Tuning a minibinder against a single-stranded DNA-binding protein

The target was a single-stranded DNA-binding protein from Microbacterium, and the site lay mostly on its strands and nearby loops. All structures and binding effects described here were computed, not measured.

Target sequence: MSDHITLVGNIVGDPEARTTRGGDSIAAFRLAVSERRFDRERNQWVDGHTSYYAVSVFGELGKNALASVRKGERVVVTGRLRLREWENETKRGVSADVTAEAIGHDLRWGVTRFQRTPRGDTARAEVTDQAAASAEQWASPAASDESATPGAVNTEEVSDPVLPETADATPF

Starting binder, 83 residues: NAVQDRIVGQMRDMIAEVEDPVMRRQFEQEARKIVERFRREGPAMPDEKAYVLLGKFQTAFEDYLRLLAADPDGSFFRRLHHQ

A model of the two together, with the target as the first chain:
Amino acid sequence: MSDHITLVGNIVGDPEARTTRGGDSIAAFRLAVSERRFDRERNQWVDGHTSYYAVSVFGELGKNALASVRKGERVVVTGRLRLREWENETKRGVSADVTAEAIGHDLRWGVTRFQRTPRGDTARAEVTDQAAASAEQWASPAASDESATPGAVNTEEVSDPVLPETADATPF
Amino acid sequence: NAVQDRIVGQMRDMIAEVEDPVMRRQFEQEARKIVERFRREGPAMPDEKAYVLLGKFQTAFEDYLRLLAADPDGSFFRRLHHQ
């Protein structure tokens, strides 16, 4: 039915946000996966083929992917592969479509800083508006001008990295 | 262009991590091929093509690291040096 695969490759175009007819979020991008091997006889690397996958990432994972990965970055994707035949007036081919179940940066090439997202399950928008507003105000208090507040403001621009940095520095 | 310059920098940094002199020269040759493509096609090369070329270089580097991990006594790489 579906083939489960793991792919390591480079995102070759900007990830795009899409919405399904059911209102679900999708992140979509193309992933280039190259093969090559060392040719012992010629003592050099030879190119194999490059496979291109159309990756779709649904829901909260998709939203997080859009905020986290960019074209050119190398990622690990696990998910289900479907080969889809297509045809138009002049050409036909096969698209390798992957529905991602997980995605992350390949940390061999760089570092990341994990930041837990607020719960995306805010179906109780009214209630969660209060909680989200509190968190938003704490993290980014309404630039709407409470930045003019006299008391707490002065030192923050200068040396108040303590709160956010100590709070952030832990988990990774 | 800026994408190409970043890729060249990244390949240089990767090559600097290669301790084996024979393999380092091989990666330098591969990087030169990519740089020559950047030069030949110029700034009009689509970024996507440049990232595919980077991906090929990264895949070769991953294979090298895999060979290192799979050869605990280094016999494969000693044969590459063959003296």
């Amino acid at each position: 039915m579906s083939d489960h695969i793991t792919l390591v490759g480079n995102i070759v175009g900007d990830p795009e946000a899409r919405t399904t007819r059911g209102g679900d979020s999708i992140a979509a991008f193309r992933l280039a996966v190259s093969e090559r091997r060392f040719d012992r006889e010629r003592n050099q690397w030879v190119d194999g083929h490059t496979s291109y996958y159309a990756v779709s990432v649904f829901g909260e994972l998709g939203k997080n992917a859009l905020a986290s990965v960019r074209k050119g970055e190398r990622v690990v994707v696990t998910g289900r592969l479907r080969l889809r035949e297509w045809e138009n007036e002049t050409k036909r081919g096969v698209s390798a479509d992957v529905t991602a179940e997980a995605i992350g940066h390949d940390l061999r090439w760089g570092v990341t800083r994990f930041q837990r997202t607020p719960r995306g399950d805010t179906a109780r928008a009214e209630v969660t508006d209060q909680a989200a507003a509190s968190a938003e105000q704490w993290a980014s208090p309404a630039a709407s001008d409470e930045s003019a507040t006299p008391g707490a403001v002065n030192t923050e621009e200068v040396s108040d990295p303590v709160l956010p940095e100590t709070a952030d520095a832990t988990p990774f | 262009n800026a994408v190409q310059d970043r890729i060249v920098g990244q390949m240089r940094d990767m090559i600097a991590e290669v301790e084996d002199p024979v393999m380092r020269r091989q990666f330098e040759q591969e990087a030169r091929k990519i740089v020559e493509r950047f030069r030949r096609e110029g700034p009009a090369m689509p970024d996507e093509k440049a990232y595919v070329l980077l991906g090929k270089f990264q895949t070769a580097f991953e294979d090298y690291l895999r060979l290192l991990a799979a050869d605990p006594d280094g016999s494969f790489f000693r044969r590459l040096h063959h003296q």

Helix 3 of the binder made most of the starting contacts, reaching target V12, R36, K71, R74 and W109. Helices 2 and 3 met around target W45, while helices 1 and 4 touched the edges of the site. Each mutant was compared with the parent, meaning the best design so far.

The mutant with L to V at position 54 and E to L at position 62, both in helix 3, showed poorer predicted binding. Binder E62 had formed a salt bridge with target R74 and rested against W109, whereas leucine kept no steady contact. Position 54 only grazed the target either way. The lost charge pair was the likelier cause, although the bridge from binder D47 to target K71 also disappeared.

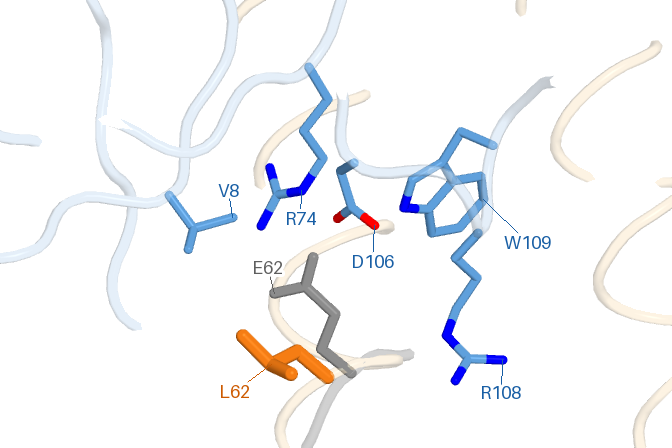
E to L at position 62 near target R74, D106 and W109, with the old side chain gray, the new one orange and target residues blue. Here and below, any dashes link polar atoms that lie close in one sampled model; the text follows the consensus of the predictions, so the two can differ.

Changing M to L at position 14, E to Q at position 30 and T to V at position 59 weakened predicted affinity. Binder L14 still met target W109, and Q30 traded contact with target W45 for a hydrogen bond to R36. Valine at 59 lay along target S34, E35 and R36, but lacked the hydroxyl that lets threonine bond to R74. Binder Q58 also lost its bond to R74, so leaving that arginine with fewer partners may have been costly.

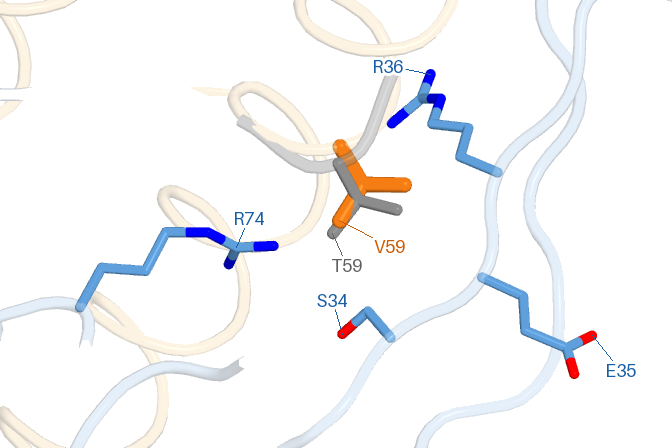
T to V at position 59, with target S34, E35, R36 and R74.

When F to L at position 27 and A to Q at position 60 were introduced, modelled binding stayed about the same. The smaller leucine, in helix 2, only brushed target W45, while glutamine, in helix 3, touched target R36 and W45 as alanine had. Either both edits were tolerated or their effects cancelled. The starting design remained the parent.

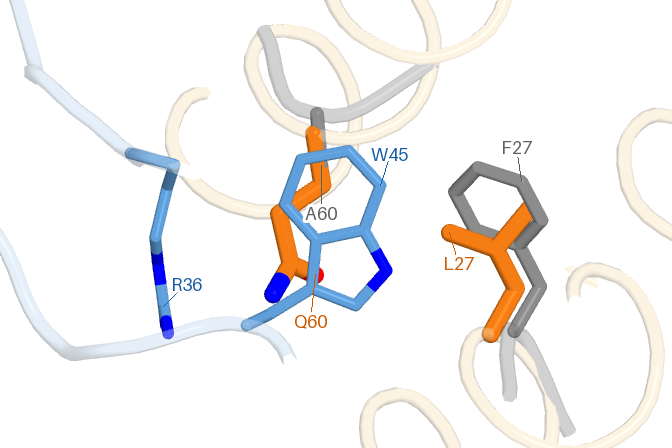
A to Q at position 60 and F to L at position 27 beside target R36 and W45, with the old binder overlaid on the new pose.

The mutant with T to D at position 59 and R to Y at position 66 was predicted to bind far less avidly than the parent. It could not be placed reliably on the target, so its contacts were unknown. Binder R66 had made no steady contact, whereas T59 had sat between target R36 and R74. Aspartate might seem suited to those arginines, but it is shaped differently and is costly to bury, which may have mattered more.

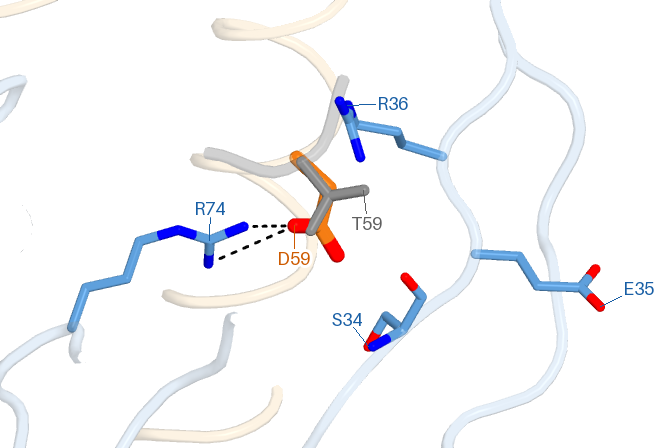
T to D at position 59, with target S34, E35, R36 and R74.

The mutant with F to M at position 27, D to E at position 47 and K to Q at position 56 showed better predicted binding. Binder M27 kept the contact with target W45, and E47 kept the salt bridge to target K71. The clearest difference came at 56 in helix 3, where lysine had only skimmed the surface and glutamine made a backbone hydrogen bond with target R36 and another bond to T50. Removing a positive charge near an arginine may have helped, but no edit was isolated. All three were carried into the new parent.

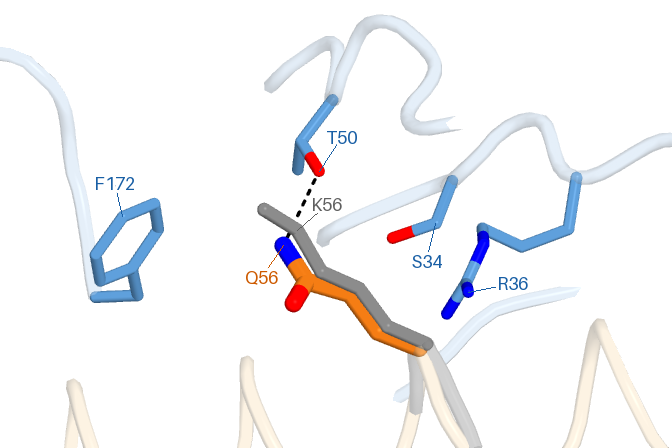
K to Q at position 56 near target S34, R36 and T50, with the old binder overlaid on the new pose.

Changing K to R at position 49, V to N at position 52 and F to T at position 76 greatly weakened predicted affinity. Position 49 had no steady contact in either form. Binder V52 had nestled against target V12 and Y52, while asparagine offered only a hydrogen bond to the tyrosine. In helix 4, threonine lost the contacts F76 had made with target F38 and R40. The new bond apparently could not repay the lost nonpolar contact.

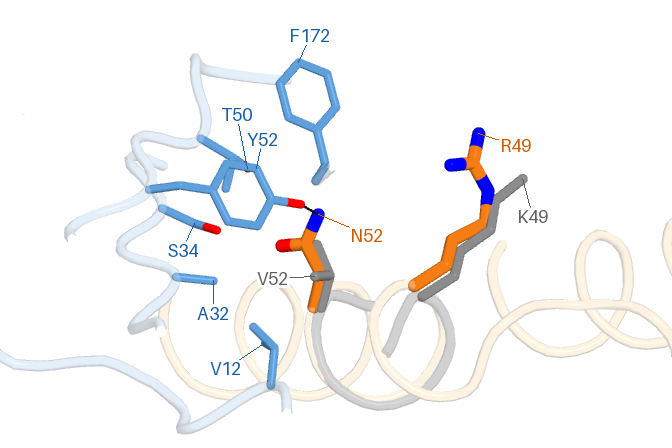
V to N at position 52 and K to R at position 49, with target V12, Y52 and F172.

With R to Y at position 37, L to P at position 53 and E to Q at position 62, modelled binding weakened. Binder Q62 hydrogen-bonded to target R74 and D106 and still touched W109, giving up the salt bridge but relieving a close approach of like charges with D106. Neither other position engaged the target steadily. However, proline can distort a helix, and binder V52 and T59 each lost a contact, so the charge change could not be blamed alone.

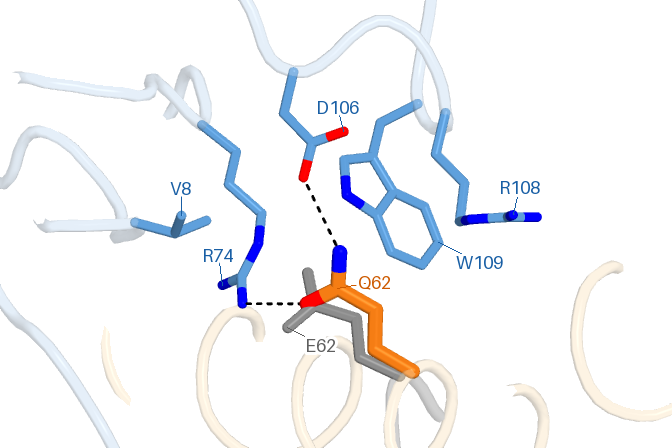
E to Q at position 62, with target R74, D106 and W109.

The mutant with D to E at position 63 and F to Y at position 76 was predicted to bind more avidly than the parent. Binder E63 still lay against target W45, but lost aspartate's hydrogen bonds to W45 and the F38 backbone, along with its contact with R37. Binder Y76 met target F38 and R40 as phenylalanine had, and Q56 lost its bond with R36. These contacts did not explain the gain. Both edits joined the parent.

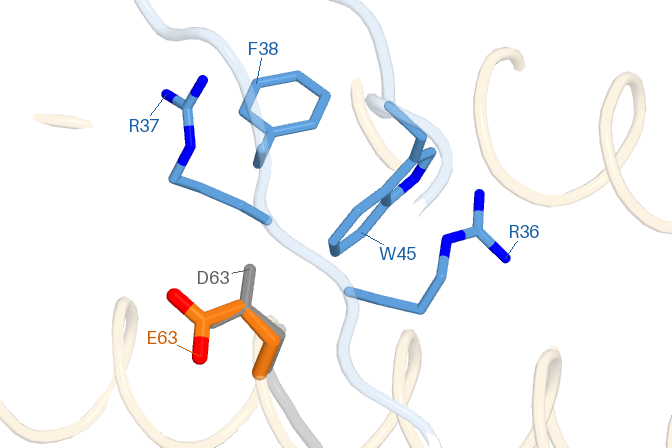
D to E at position 63, with target R37, F38 and W45.

The mutant with Q to F at position 56, F to Y at position 61 and L to F at position 80 showed far poorer predicted binding. Binder F56 leaned on target S34, R36 and G48 but could not hydrogen-bond to T50. Binder Y61 reached target R108 as well as W109, and F80 met target N43. Meanwhile, binder M23 slipped off target W45 and E62 off W109, suggesting that the added bulk disturbed the fit around both tryptophans.

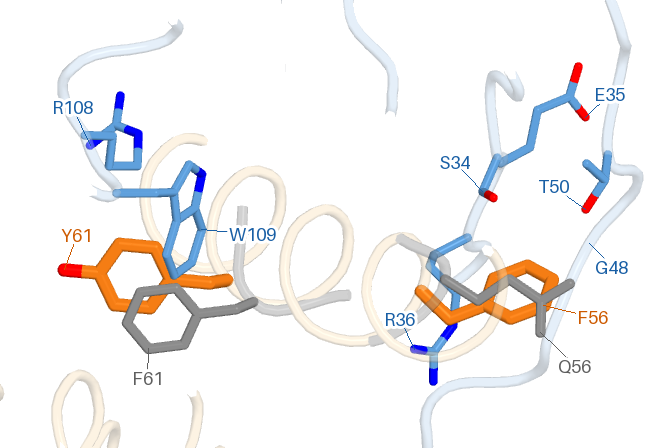
Q to F at position 56 and F to Y at position 61, with target R36, T50, R108 and W109.

Changing E to Q at position 48, E to R at position 63 and Y to I at position 64 lowered predicted affinity. Binder Q48 stayed against target V12 but lost glutamate's salt bridge to target R30 and its contact with F172. Binder R63 and I64 both still touched target W45, yet M23 and M27 in helix 2 no longer did. The missing bridge and the looser enclosure of W45 were both plausible causes.

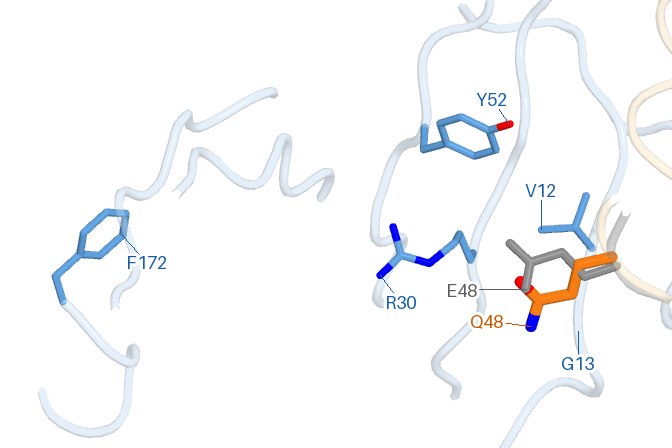
E to Q at position 48, with target V12, R30 and F172.

When Q to H at position 26 and E to D at position 47 were introduced, modelled binding declined. Histidine, in helix 2, kept the contacts with target F38 and N43 and added a hydrogen bond to N43. The shorter acid still paired with target K71, but its binder neighbor E48 lost the bridge to target R30. That indirect loss may have outweighed the new bond.

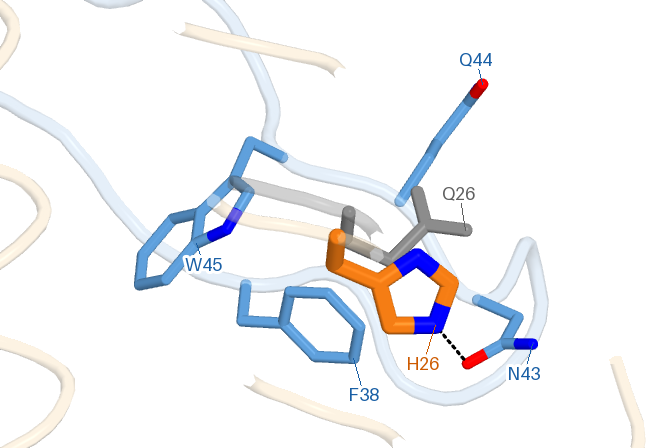
Q to H at position 26, with target F38, N43 and W45.

The mutant with M to F at position 27 and Q to K at position 56 was expected to bind less avidly than the parent. Both edits restored starting residues. Binder F27 touched target W45, and K56 exchanged the bond to target T50 for a backbone hydrogen bond with R36 and a salt bridge to target D47. Binder T59 lost contact with target S34. The result supported methionine and glutamine as a pair, and showed that a new salt bridge did not guarantee a predicted gain.

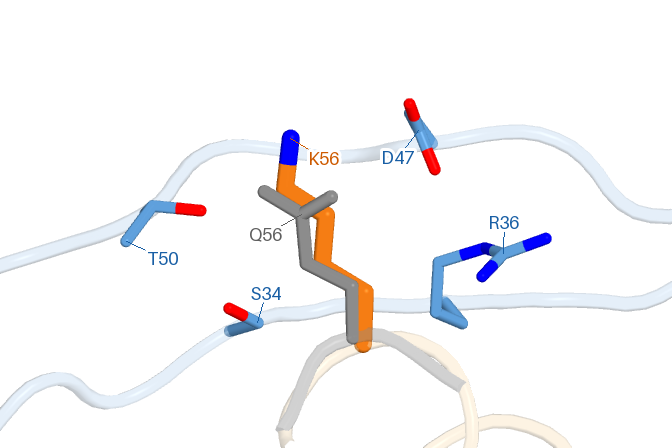
Q to K at position 56, with target R36, D47 and T50.

The mutant with M to F at position 23, V to H at position 52 and L to F at position 67 showed much poorer predicted binding. No dependable bound arrangement emerged. In the parent, binder M23 and L67 had touched target F38, and V52 had fitted against target V12 and Y52. Rigid rings may have crowded these places, though there were no contacts to confirm it.

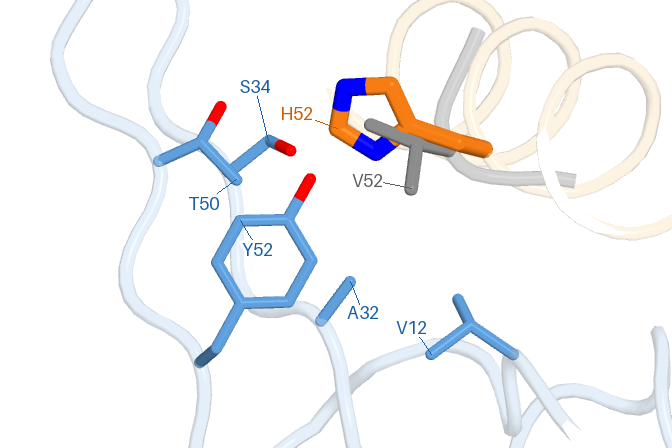
V to H at position 52, with target V12, T50 and Y52.

Changing E to I at position 62 and L to N at position 67 sharply weakened predicted affinity. Isoleucine lay against target R108 and W109 but could not pair with R74, which also lost its backbone hydrogen bond from binder G55. Asparagine gave up leucine's contact with target F38 for a backbone bond with R40. As with leucine and glutamine at 62, losing the charge accompanied a decline, though always alongside other edits.

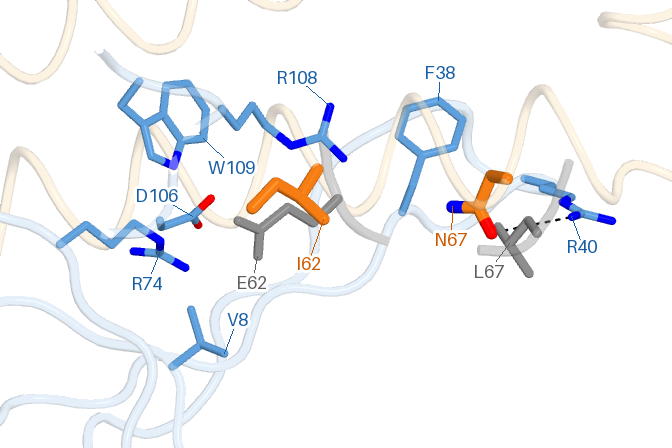
E to I at position 62 and L to N at position 67, with target F38, R40, R74 and W109.

With V to R at position 22, L to Y at position 65 and L to Q at position 80, modelled binding weakened. Position 22 only grazed target N43 before and after. Tyrosine made less contact with target R108 than leucine had, and glutamine lost the faint contacts of binder L80 with target F38, R40 and N43. These small losses at the rim explained the result only in part.

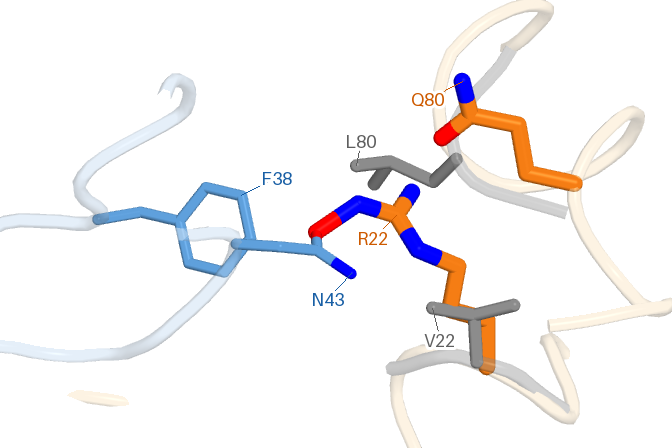
L to Q at position 80 and V to R at position 22 near target F38 and N43, with the old binder overlaid on the new pose.

The best design overall therefore carried F to M at position 27, D to E at position 47, K to Q at position 56, D to E at position 63 and F to Y at position 76. It was predicted to bind far better than the start, with a confidently modelled interface.

Final binder: NAVQDRIVGQMRDMIAEVEDPVMRRQMEQEARKIVERFRREGPAMPEEKAYVLLGQFQTAFEEYLRLLAADPDGSYFRRLHHQ

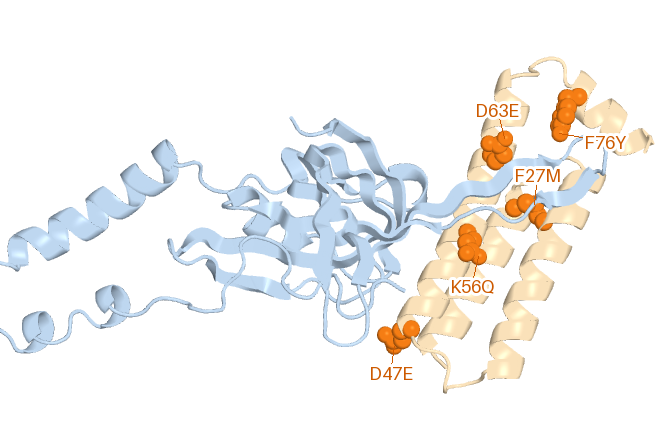
The final complex, with the target pale blue, the binder pale orange and side chains that differ from the start as orange spheres.

Since edits always came in groups, the preferences at single positions remained inferences. The predictions favored a helix 3 that met the target's basic residues with acids: binder E47 for target K71, E48 for R30 and E62 for R74. They also favored neutral hydrogen-bonding side chains in the middle of that helix, with binder T59 facing target R74 and Q56 facing T50.

Around this polar center, the predictions favored close, largely nonpolar contact. Binder V52 fitted against target V12 and Y52, while M23, M27, E63 and Y64 enclosed target W45. Binder L67 and Y76 covered target F38, and M14, F61 and L65 met the patch formed by target W109 and R108. They argued against neutralizing the acids at 48 and 62, replacing T59, putting polar residues at 52 or 67, shrinking the ring at 76, putting proline in helix 3, or adding rings where slimmer side chains already fitted.